Engineer: The target is chorismate mutase from Spirochaetaceae: MVTAVRGATTVEFDTESDTIDRVLELVDNLFESNKLEEFNIISIIFSVTDDLVAINPAAALRAKGGYGDYPLFCTQEPKSIGALKQAIRVLITWNGDGTKGIPCYLHNAKVLRPDLV

The starting minibinder is: SLDGEIEALMALPNPVESFPRLQQLADALAAAGEKKDADKVMLRLRIYKVRVKREALARGEPPPPQ

Co-folded model of the target and the binder:
């Protein structure tokens, strides 16, 4: 059964190291919460806000963290008035067992889902 | 098997002892040129650290050292 989950985080400084750390934290948490290492992953799709240019999260994970064999992709987050700055969002889709996905919102991205805190 | 070794190390009674042993396994695989297997062990170790941290916080305890 196809299952999907969303998550998001923010980056404190637009640097390669901070971006890698924050993206690994986000994806590691989603993997743990949903036991994703046990499933066939269909896609991992990121979006980044246009104020983050230091490194592409999909490229970073392709080279580091052990996620290189997963189907990683990254796109630009649409601009909108009042949108969260320096944000990275992710959509993970997998072949699940029917259990609903557990989302993960970290750092300043918690404002996107105040109902989850 | 590698999956079996990972599971055995994660099953140790004290999770803090699992961390250095999993790291040693990943380091040995990397030194042997087995990059994919070393990466798999490191991913499993990071996910396990997340679980251990969450369980400690759920018990009202400080997270173990990473």
């Amino acid at each position: 059964m196809v299952t999907a989950v969303r998550g998001a985080t923010t980056v404190e400084f637009d640097t390669e190291s901070d971006t890698i750390d924050r993206v690994l934290e986000l994806v590691d948490n989603l993997f743990e919460s949903n036991k994703l290492e046990e499933f066939n992953i269909i896609s991992i799709i990121f979006s980044v806000t246009d104020d983050l240019v230091a490194i592409n999260p999909a490229a970073a994970l392709r080279a580091k963290g052990g996620y290189g064999d997963y189907p990683l992709f990254c796109t630009q987050e649409p601009k909108s008035i009042g949108a969260l700055k320096q944000a990275i969002r992710v959509l993970i889709t997998w072949n699940g067992d029917g259990t609903k996905g557990i989302p993960c919102y970290l750092h300043n991205a918690k404002v996107l889902r105040p109902d989850l805190v | 098997s590698l999956d079996g070794e990972i599971e055995a190390l994660m099953a140790l009674p004290n999770p803090v002892e699992s961390f250095p042993r999993l790291q040693q396994l990943a380091d040995a695989l990397a030194a042997a040129g087995e990059k994919k297997d070393a990466d798999k062990v490191m991913l499993r170790l990071r996910i396990y650290k997340v679980r251990v941290k969450r369980e400690a916080l759920a018990r009202g305890e400080p997270p173990p050292p990473q």

Analyst: Every structure and change in binding here is computed, not measured.

Engineer: On binder helix 3, Leu43 rests on target Gly66 and Tyr67, while Arg46 salt-bridges target Asp28 and hydrogen-bonds to the Gly65 backbone. Do L43H and R46N make a better binder?

Analyst: No, a far worse one is predicted. His43 adds hydrogen bonds to target Gly65 and Tyr70, but the short, neutral Asn46 hardly reaches target Asp28. Losing that salt bridge probably outweighs the gains.

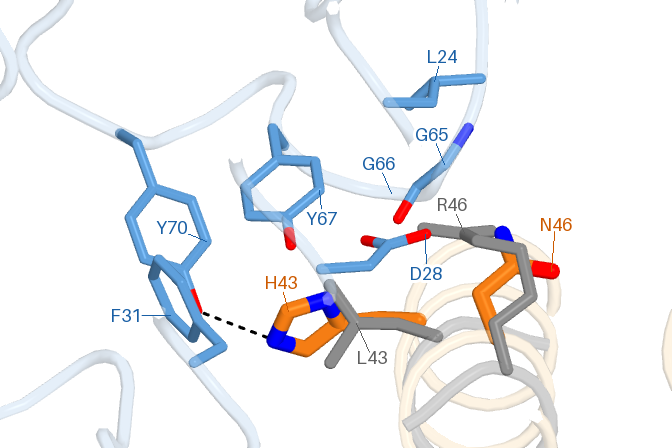
L43H and R46N, old side chains gray and new ones orange, with target Asp28, Gly65 and Tyr70 in blue. Each close-up shows one of several predicted models, with close polar atoms joined by dashes; the description keeps to bonds found in a majority of the models.

Engineer: Binder Asp39 touches target Gly66, and binder Arg51 and Arg54 pair with target Glu32. How would D39Y, R51M and R54D change engagement?

Analyst: Predicted engagement weakens greatly, and no reliable binding arrangement emerges. Removing both positive charges and adding an acid likely suits target Glu32 poorly.

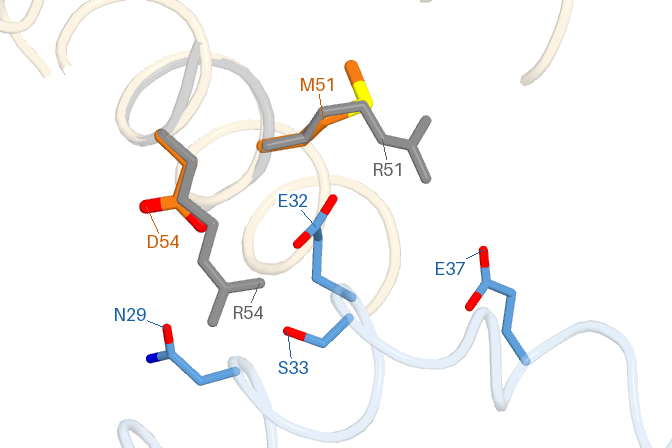
R54D and R51M overlaid on the earlier pose, with target Asn29, Glu32 and Ser33.

Engineer: Binder Leu43 meets the target's Gly66 loop, Ile47 its Phe31 and Glu32, and Arg51 its Glu32. Do L43I, I47R and R51K sacrifice binding strength?

Analyst: Yes, a large loss is expected. Arg47 pairs with target Glu32 and Glu37 but approaches the target's positive Lys35. Binder positions 51 and 54 lose their salt bridges, which may cost more than Arg47 supplies.

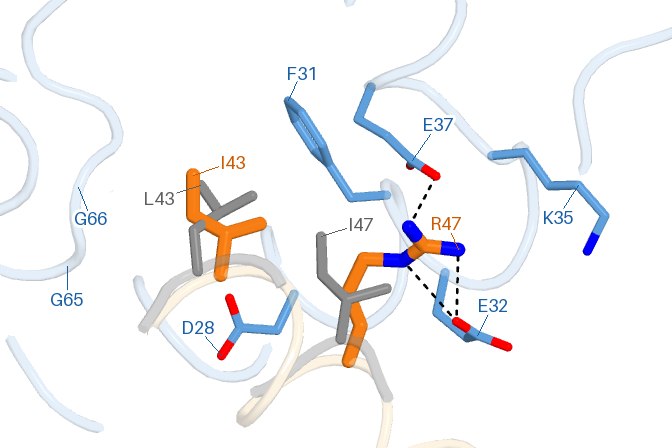
I47R and L43I with target Glu32, Lys35 and Glu37.

Engineer: Binder Asp39 contacts the target's Gly66, Arg46 its Asp28, and Val50 its Asn29 and Glu32. Do D39H, R46T and V50N improve the binder?

Analyst: No, it is modelled as much worse and sits differently. Asn50 hydrogen-bonds to target Asp28, but His39 and Thr46 make no lasting contact. A neutral amide may be a poor replacement for the arginine's charge.

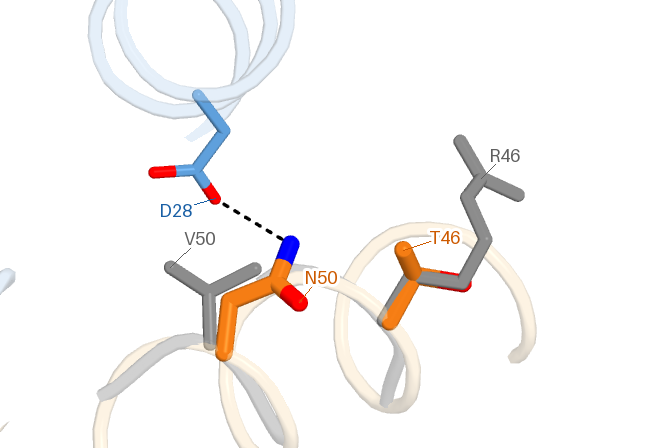
V50N and R46T with target Asp28, the old binder overlaid on the new pose.

Engineer: How would L43Q, I47M and R51Y affect engagement? The original residues cover target Gly66, Tyr67, Phe31 and Glu32.

Analyst: It weakens in the prediction. Gln43 touches target Tyr67, and Met47 keeps the isoleucine's partners. Tyr51 lies against target Glu32, but the salt bridges from binder positions 51 and 54 disappear, a plausible cause.

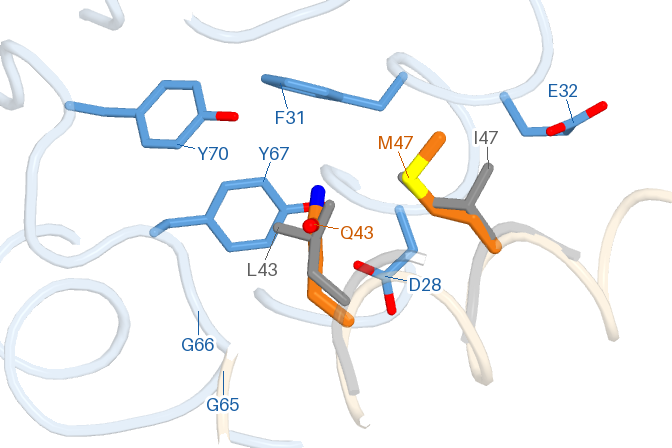
I47M and L43Q with target Phe31, Glu32 and Tyr67.

Engineer: Binder Leu43 and Ile47 offer nonpolar surfaces to target Tyr67 and Phe31, respectively. Do L43R and I47R cost binding strength?

Analyst: Yes, predicted strength falls sharply. Both arginines pair with target Glu37, and Arg47 also with target Glu32, whose bridge to binder Arg54 is lost. The added charges may compete with an existing pairing.

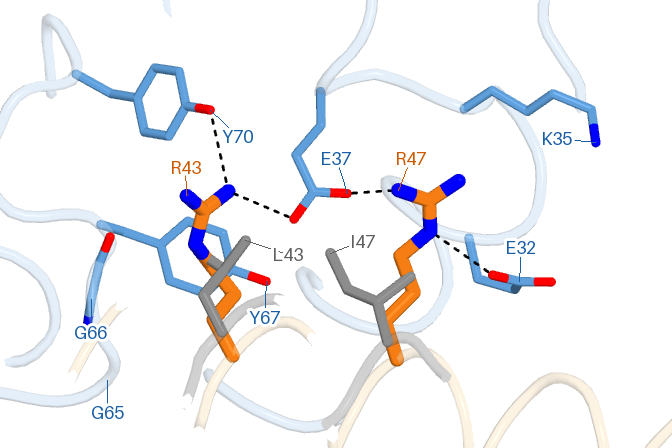
I47R and L43R with target Glu32, Glu37 and Tyr67.

Engineer: Binder Ser18, on helix 2, has no steady target contact. Leu43 touches target Gly66 and Tyr67, and Arg54 bonds with target Asn29, Glu32 and Ser33. Do S18G, L43Q and R54K make a better binder?

Analyst: Yes, they are predicted to, and this design becomes the incumbent. Gln43 keeps the leucine's partners, and Lys54 holds target Glu32 and Ser33. Binder Ile47 gains target Asp28, while binder Asp39 loosens from the loop. Retaining a bridge to Glu32 may distinguish this from the earlier L43Q design, but no substitution can be credited alone.

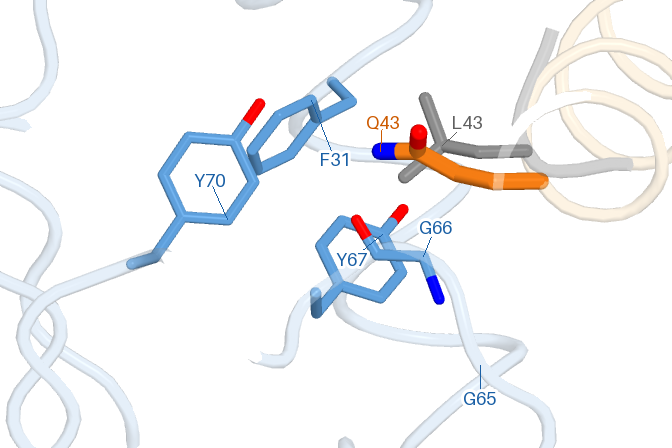
L43Q with target Phe31, Gly66 and Tyr67.

Engineer: Now binder Asp39 only grazes the target loop where Gln43 rests, and Ile47 contacts target Asp28, Phe31 and Glu32. How would D39E, Q43T and I47Y change engagement?

Analyst: Computed engagement drops steeply. Glu39 hydrogen-bonds to the target's Gly66 backbone and Tyr47 to its Tyr67, but Thr43 nearly loses contact, and binder Lys36 no longer bridges to target Asp69. The bulky ring and shorter threonine may fit poorly together.

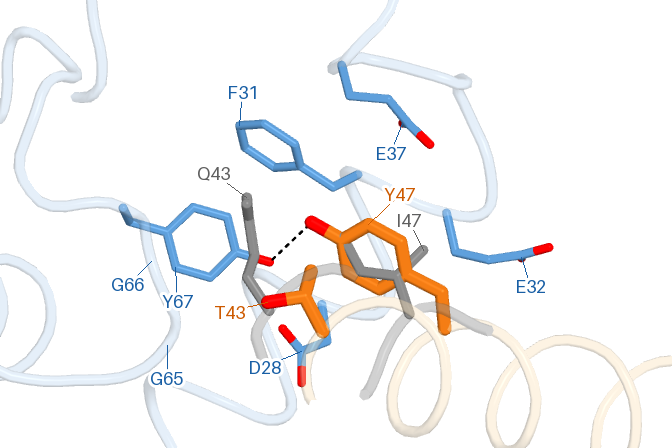
I47Y and Q43T with target Phe31, Gly65 and Tyr67.

Engineer: Binder Pro20, on helix 2, lacks a regular target partner, and Arg51 leans on target Glu32. Do P20A and R51E sacrifice strength?

Analyst: Yes, predicted binding is weaker. Glu51 still touches target Glu32, and binder Asp39 gains hydrogen bonds to the backbone of target Gly66 and Gly68. The contacts do not explain the decline.

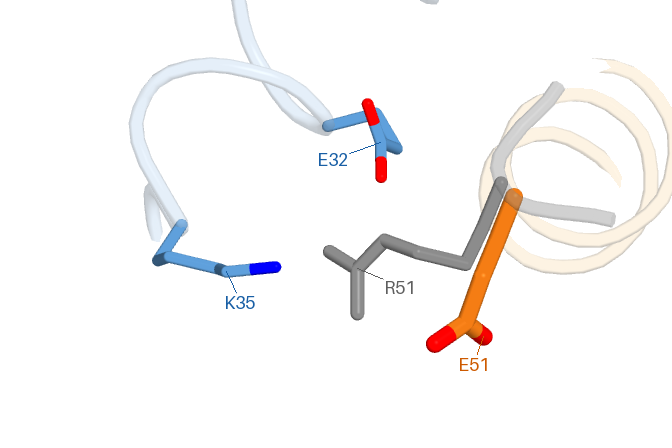
R51E with target Glu32 and Lys35.

Engineer: Binder Met10, on helix 1, also lacks a regular target partner. Does M10K together with R51E, again beside target Glu32, make a better binder?

Analyst: Yes, the prediction improves, and both substitutions join the incumbent. Lys10 makes no steady contact, Glu51 sits near the like charge of target Glu32, and binder Asp39 gains the same backbone bonds. Since the previous design shares R51E, the difference presumably lies in adding Lys10 or keeping Pro20, perhaps through the binder's fold or overall charge.

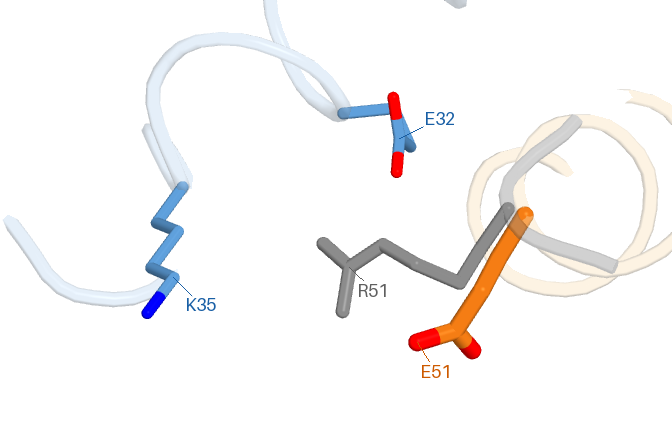
R51E with target Glu32 and Lys35.

Engineer: Binder Met42 skims the target's loop from Lys64 to Gly66, and Arg44 brushes its Glu37. How would M42K and R44L alter engagement?

Analyst: It is expected to weaken greatly. Neither new residue holds a contact, and binder Asp39 loses its backbone bonds. These peripheral positions may help seat the helix against the loop.

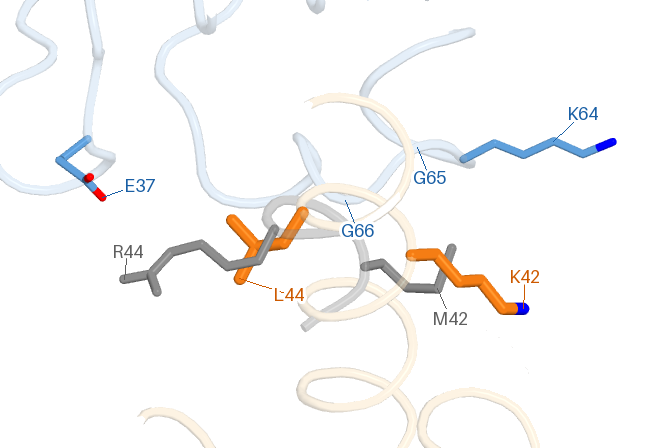
M42K and R44L with target Glu37, Lys64 and Gly66.

Engineer: Binder Asp39 bonds to the target's loop backbone, Arg44 brushes its Glu37, and Arg46 touches its Leu24 and pairs with its Asp28. Do D39E, R44T and R46K give up strength?

Analyst: Yes, a great deal in the prediction, which cannot place the binder with confidence. D39E and R46K preserve charge, so side-chain length and shape may matter, though R44T could also contribute.

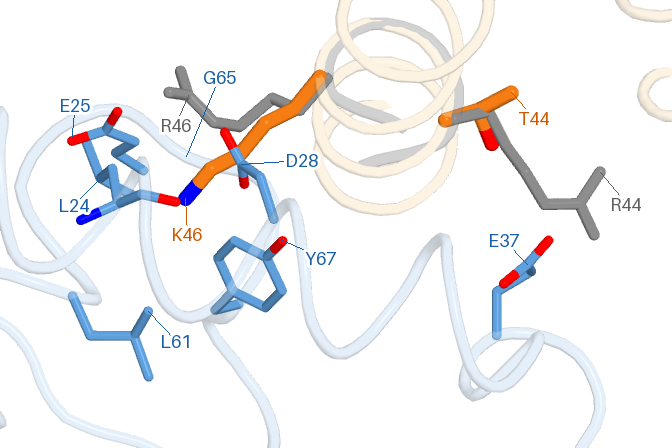
R46K and R44T overlaid on the earlier pose, with target Leu24, Asp28 and Glu37.

Engineer: Binder Met42 skims the target's loop, Ile47 covers its Phe31, Glu32 and Glu37, and Lys54 bonds with its Glu32 and Ser33. Do M42S, I47E and K54T improve the binder?

Analyst: No, it is predicted to be far worse, with no dependable pose. Putting an acid among target acids while removing the lysine probably creates repulsion.

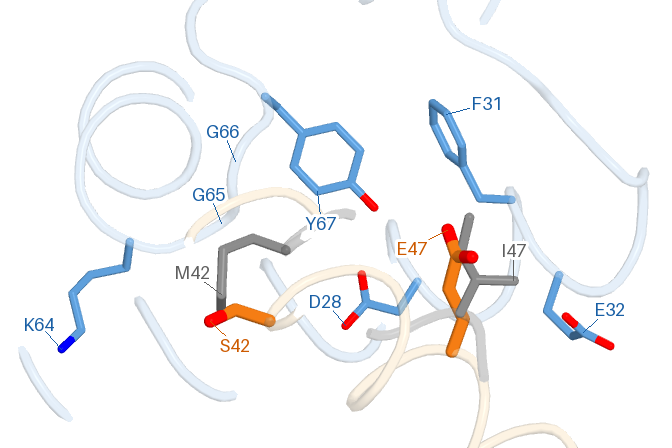
I47E and M42S with target Phe31, Glu32 and Gly66.

Engineer: Binder Asp39 holds the target's loop, while Gln43 now touches its Phe31 and Tyr67 and hydrogen-bonds to its Gly66 backbone and Tyr70. How would D39S and Q43R change engagement?

Analyst: Modelled engagement is far weaker, and the binder shifts. Ser39 scarcely reaches the loop, Arg43 pairs with target Glu32 and Glu37, and binder Ile47 leaves target Phe31. New salt bridges apparently cannot replace the original fit.

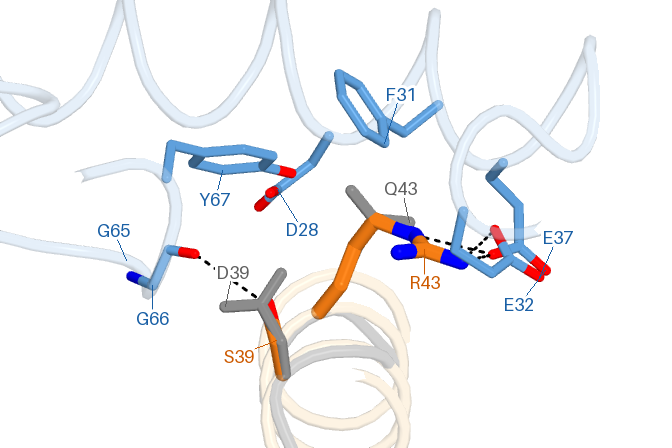
Q43R and D39S with target Glu32, Glu37 and Gly66, the old binder overlaid on the new pose.

Engineer: Binder Gln43 bonds to the target's loop, Val50 lies on its Asp28, Asn29 and Glu32, and Glu51 adjoins that same Glu32. Do Q43K, V50W and E51L sacrifice strength?

Analyst: Yes, the predicted loss is large, and the binder's placement is uncertain. Losing the glutamine's amide or adding tryptophan's bulk could be responsible.

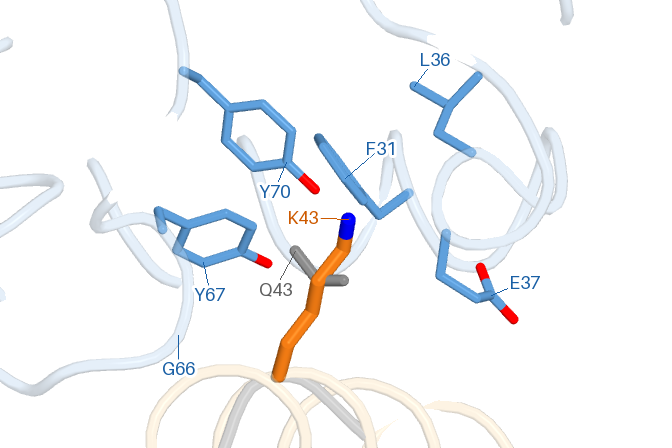
Q43K overlaid on the earlier pose, with target Phe31, Gly66 and Tyr70.

Engineer: Binder Gln43 and Ile47 both contact target Phe31. Do Q43D and I47V make a better binder?

Analyst: No, a much worse one is expected, without a trustworthy pose. Both side chains shorten and may no longer reach, and aspartate brings negative charge toward an acidic surface.

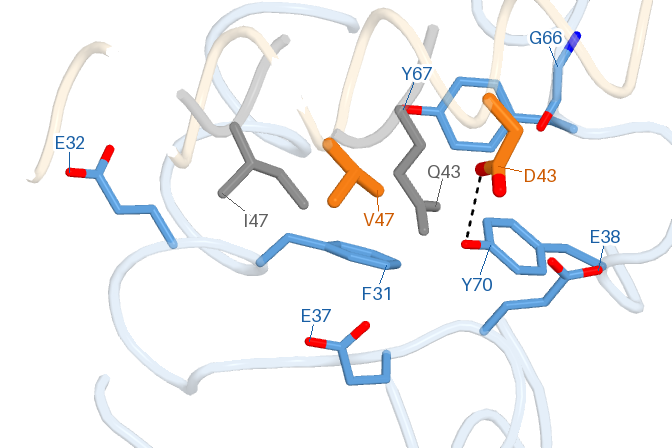
Q43D and I47V with target Phe31, Glu37 and Tyr70.

Engineer: Binder Gln43 hydrogen-bonds to target Gly66 and Tyr70, and Glu51 touches target Glu32. What would Q43V and E51Q do to engagement?

Analyst: They greatly weaken predicted engagement. Val43 touches target Gly66 and Tyr67, but its side chain cannot hydrogen-bond. Gln51 has no stable contact, and binder Asp39 loses its backbone bonds. The loss of polar links to the loop is a likely cause.

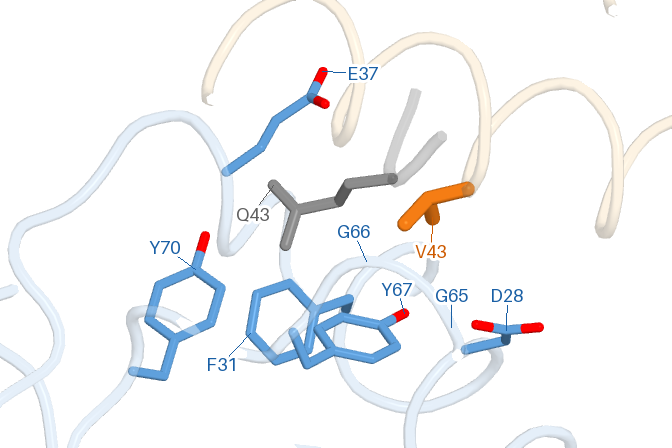
Q43V with target Gly66, Tyr67 and Tyr70.

Engineer: With binder Gln43 on the target's loop and Ile47 on its Phe31, Glu32 and Glu37, do Q43R and I47Q cost strength?

Analyst: Yes, computed strength falls a long way. Yet Arg43 keeps the loop hydrogen bonds and salt-bridges target Glu37, to which Gln47 also hydrogen-bonds. The contacts give no clear reason, although burying polar groups in place of isoleucine may be costly.

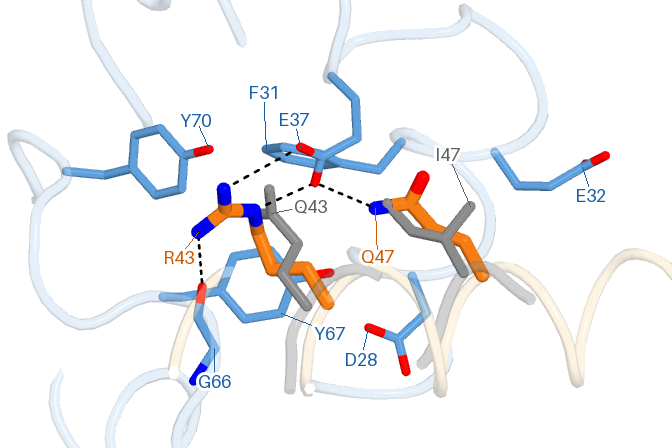
Q43R and I47Q with target Phe31, Glu37 and Tyr70.

Engineer: Binder Ile6, on helix 1, has no consistent target contact, and Val50 sits on target Asp28, Asn29 and Glu32. Do I6L and V50W improve the binder?

Analyst: No, it is predicted to be far worse. Trp50 keeps target Asn29 and Glu32 but not Asp28, and binder Asp39 releases the loop. The large ring may nudge the helix, though an internal effect of I6L is possible.

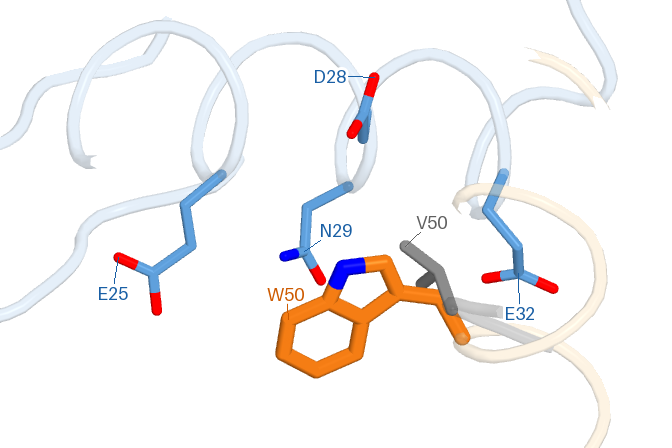
V50W with target Asp28, Asn29 and Glu32.

Engineer: Which design is best overall?

Analyst: The incumbent carrying M10K, S18G, L43Q, R51E and R54K is predicted to bind far better than the start, with a confidently modelled interface: SLDGEIEALKALPNPVEGFPRLQQLADALAAAGEKKDADKVMQRLRIYKVEVKKEALARGEPPPPQ

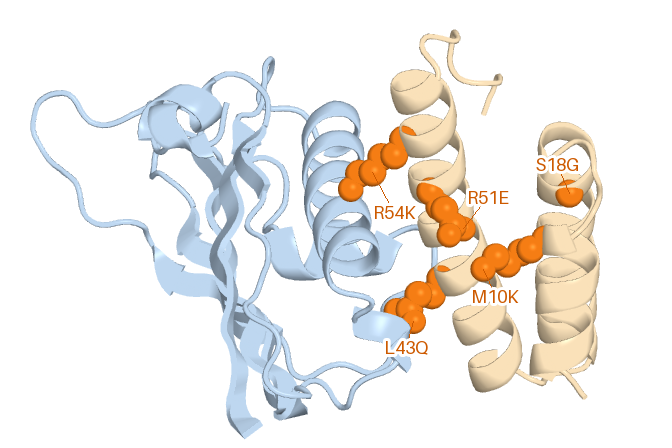
The final complex, target pale blue and binder pale orange, with side chains that differ from the start as orange spheres.

Engineer: What does this target want from a binder?

Analyst: The predictions favor a helix spanning the target's acidic helical face and its glycine-rich loop. At the loop, they favor hydrogen bonding: binder Asp39 to the backbone of target Gly66 and Gly68, and binder Gln43 to target Gly66 and Tyr70. In the middle, they favor modest nonpolar side chains, binder Ile47 on target Phe31 and Val50 by target Asn29. Positive charges flank these, binder Arg46 pairing with target Asp28 and Lys54 with target Glu32. Binder position 51 can tolerate an acid, depending on the accompanying substitutions.

They disfavor designs that remove those flanking charges, put arginine at binder position 43 or 47, add large rings at 47 or 50, or loosen the loop bonds, even when new contacts appear. Because every design combines substitutions, each preference remains an inference.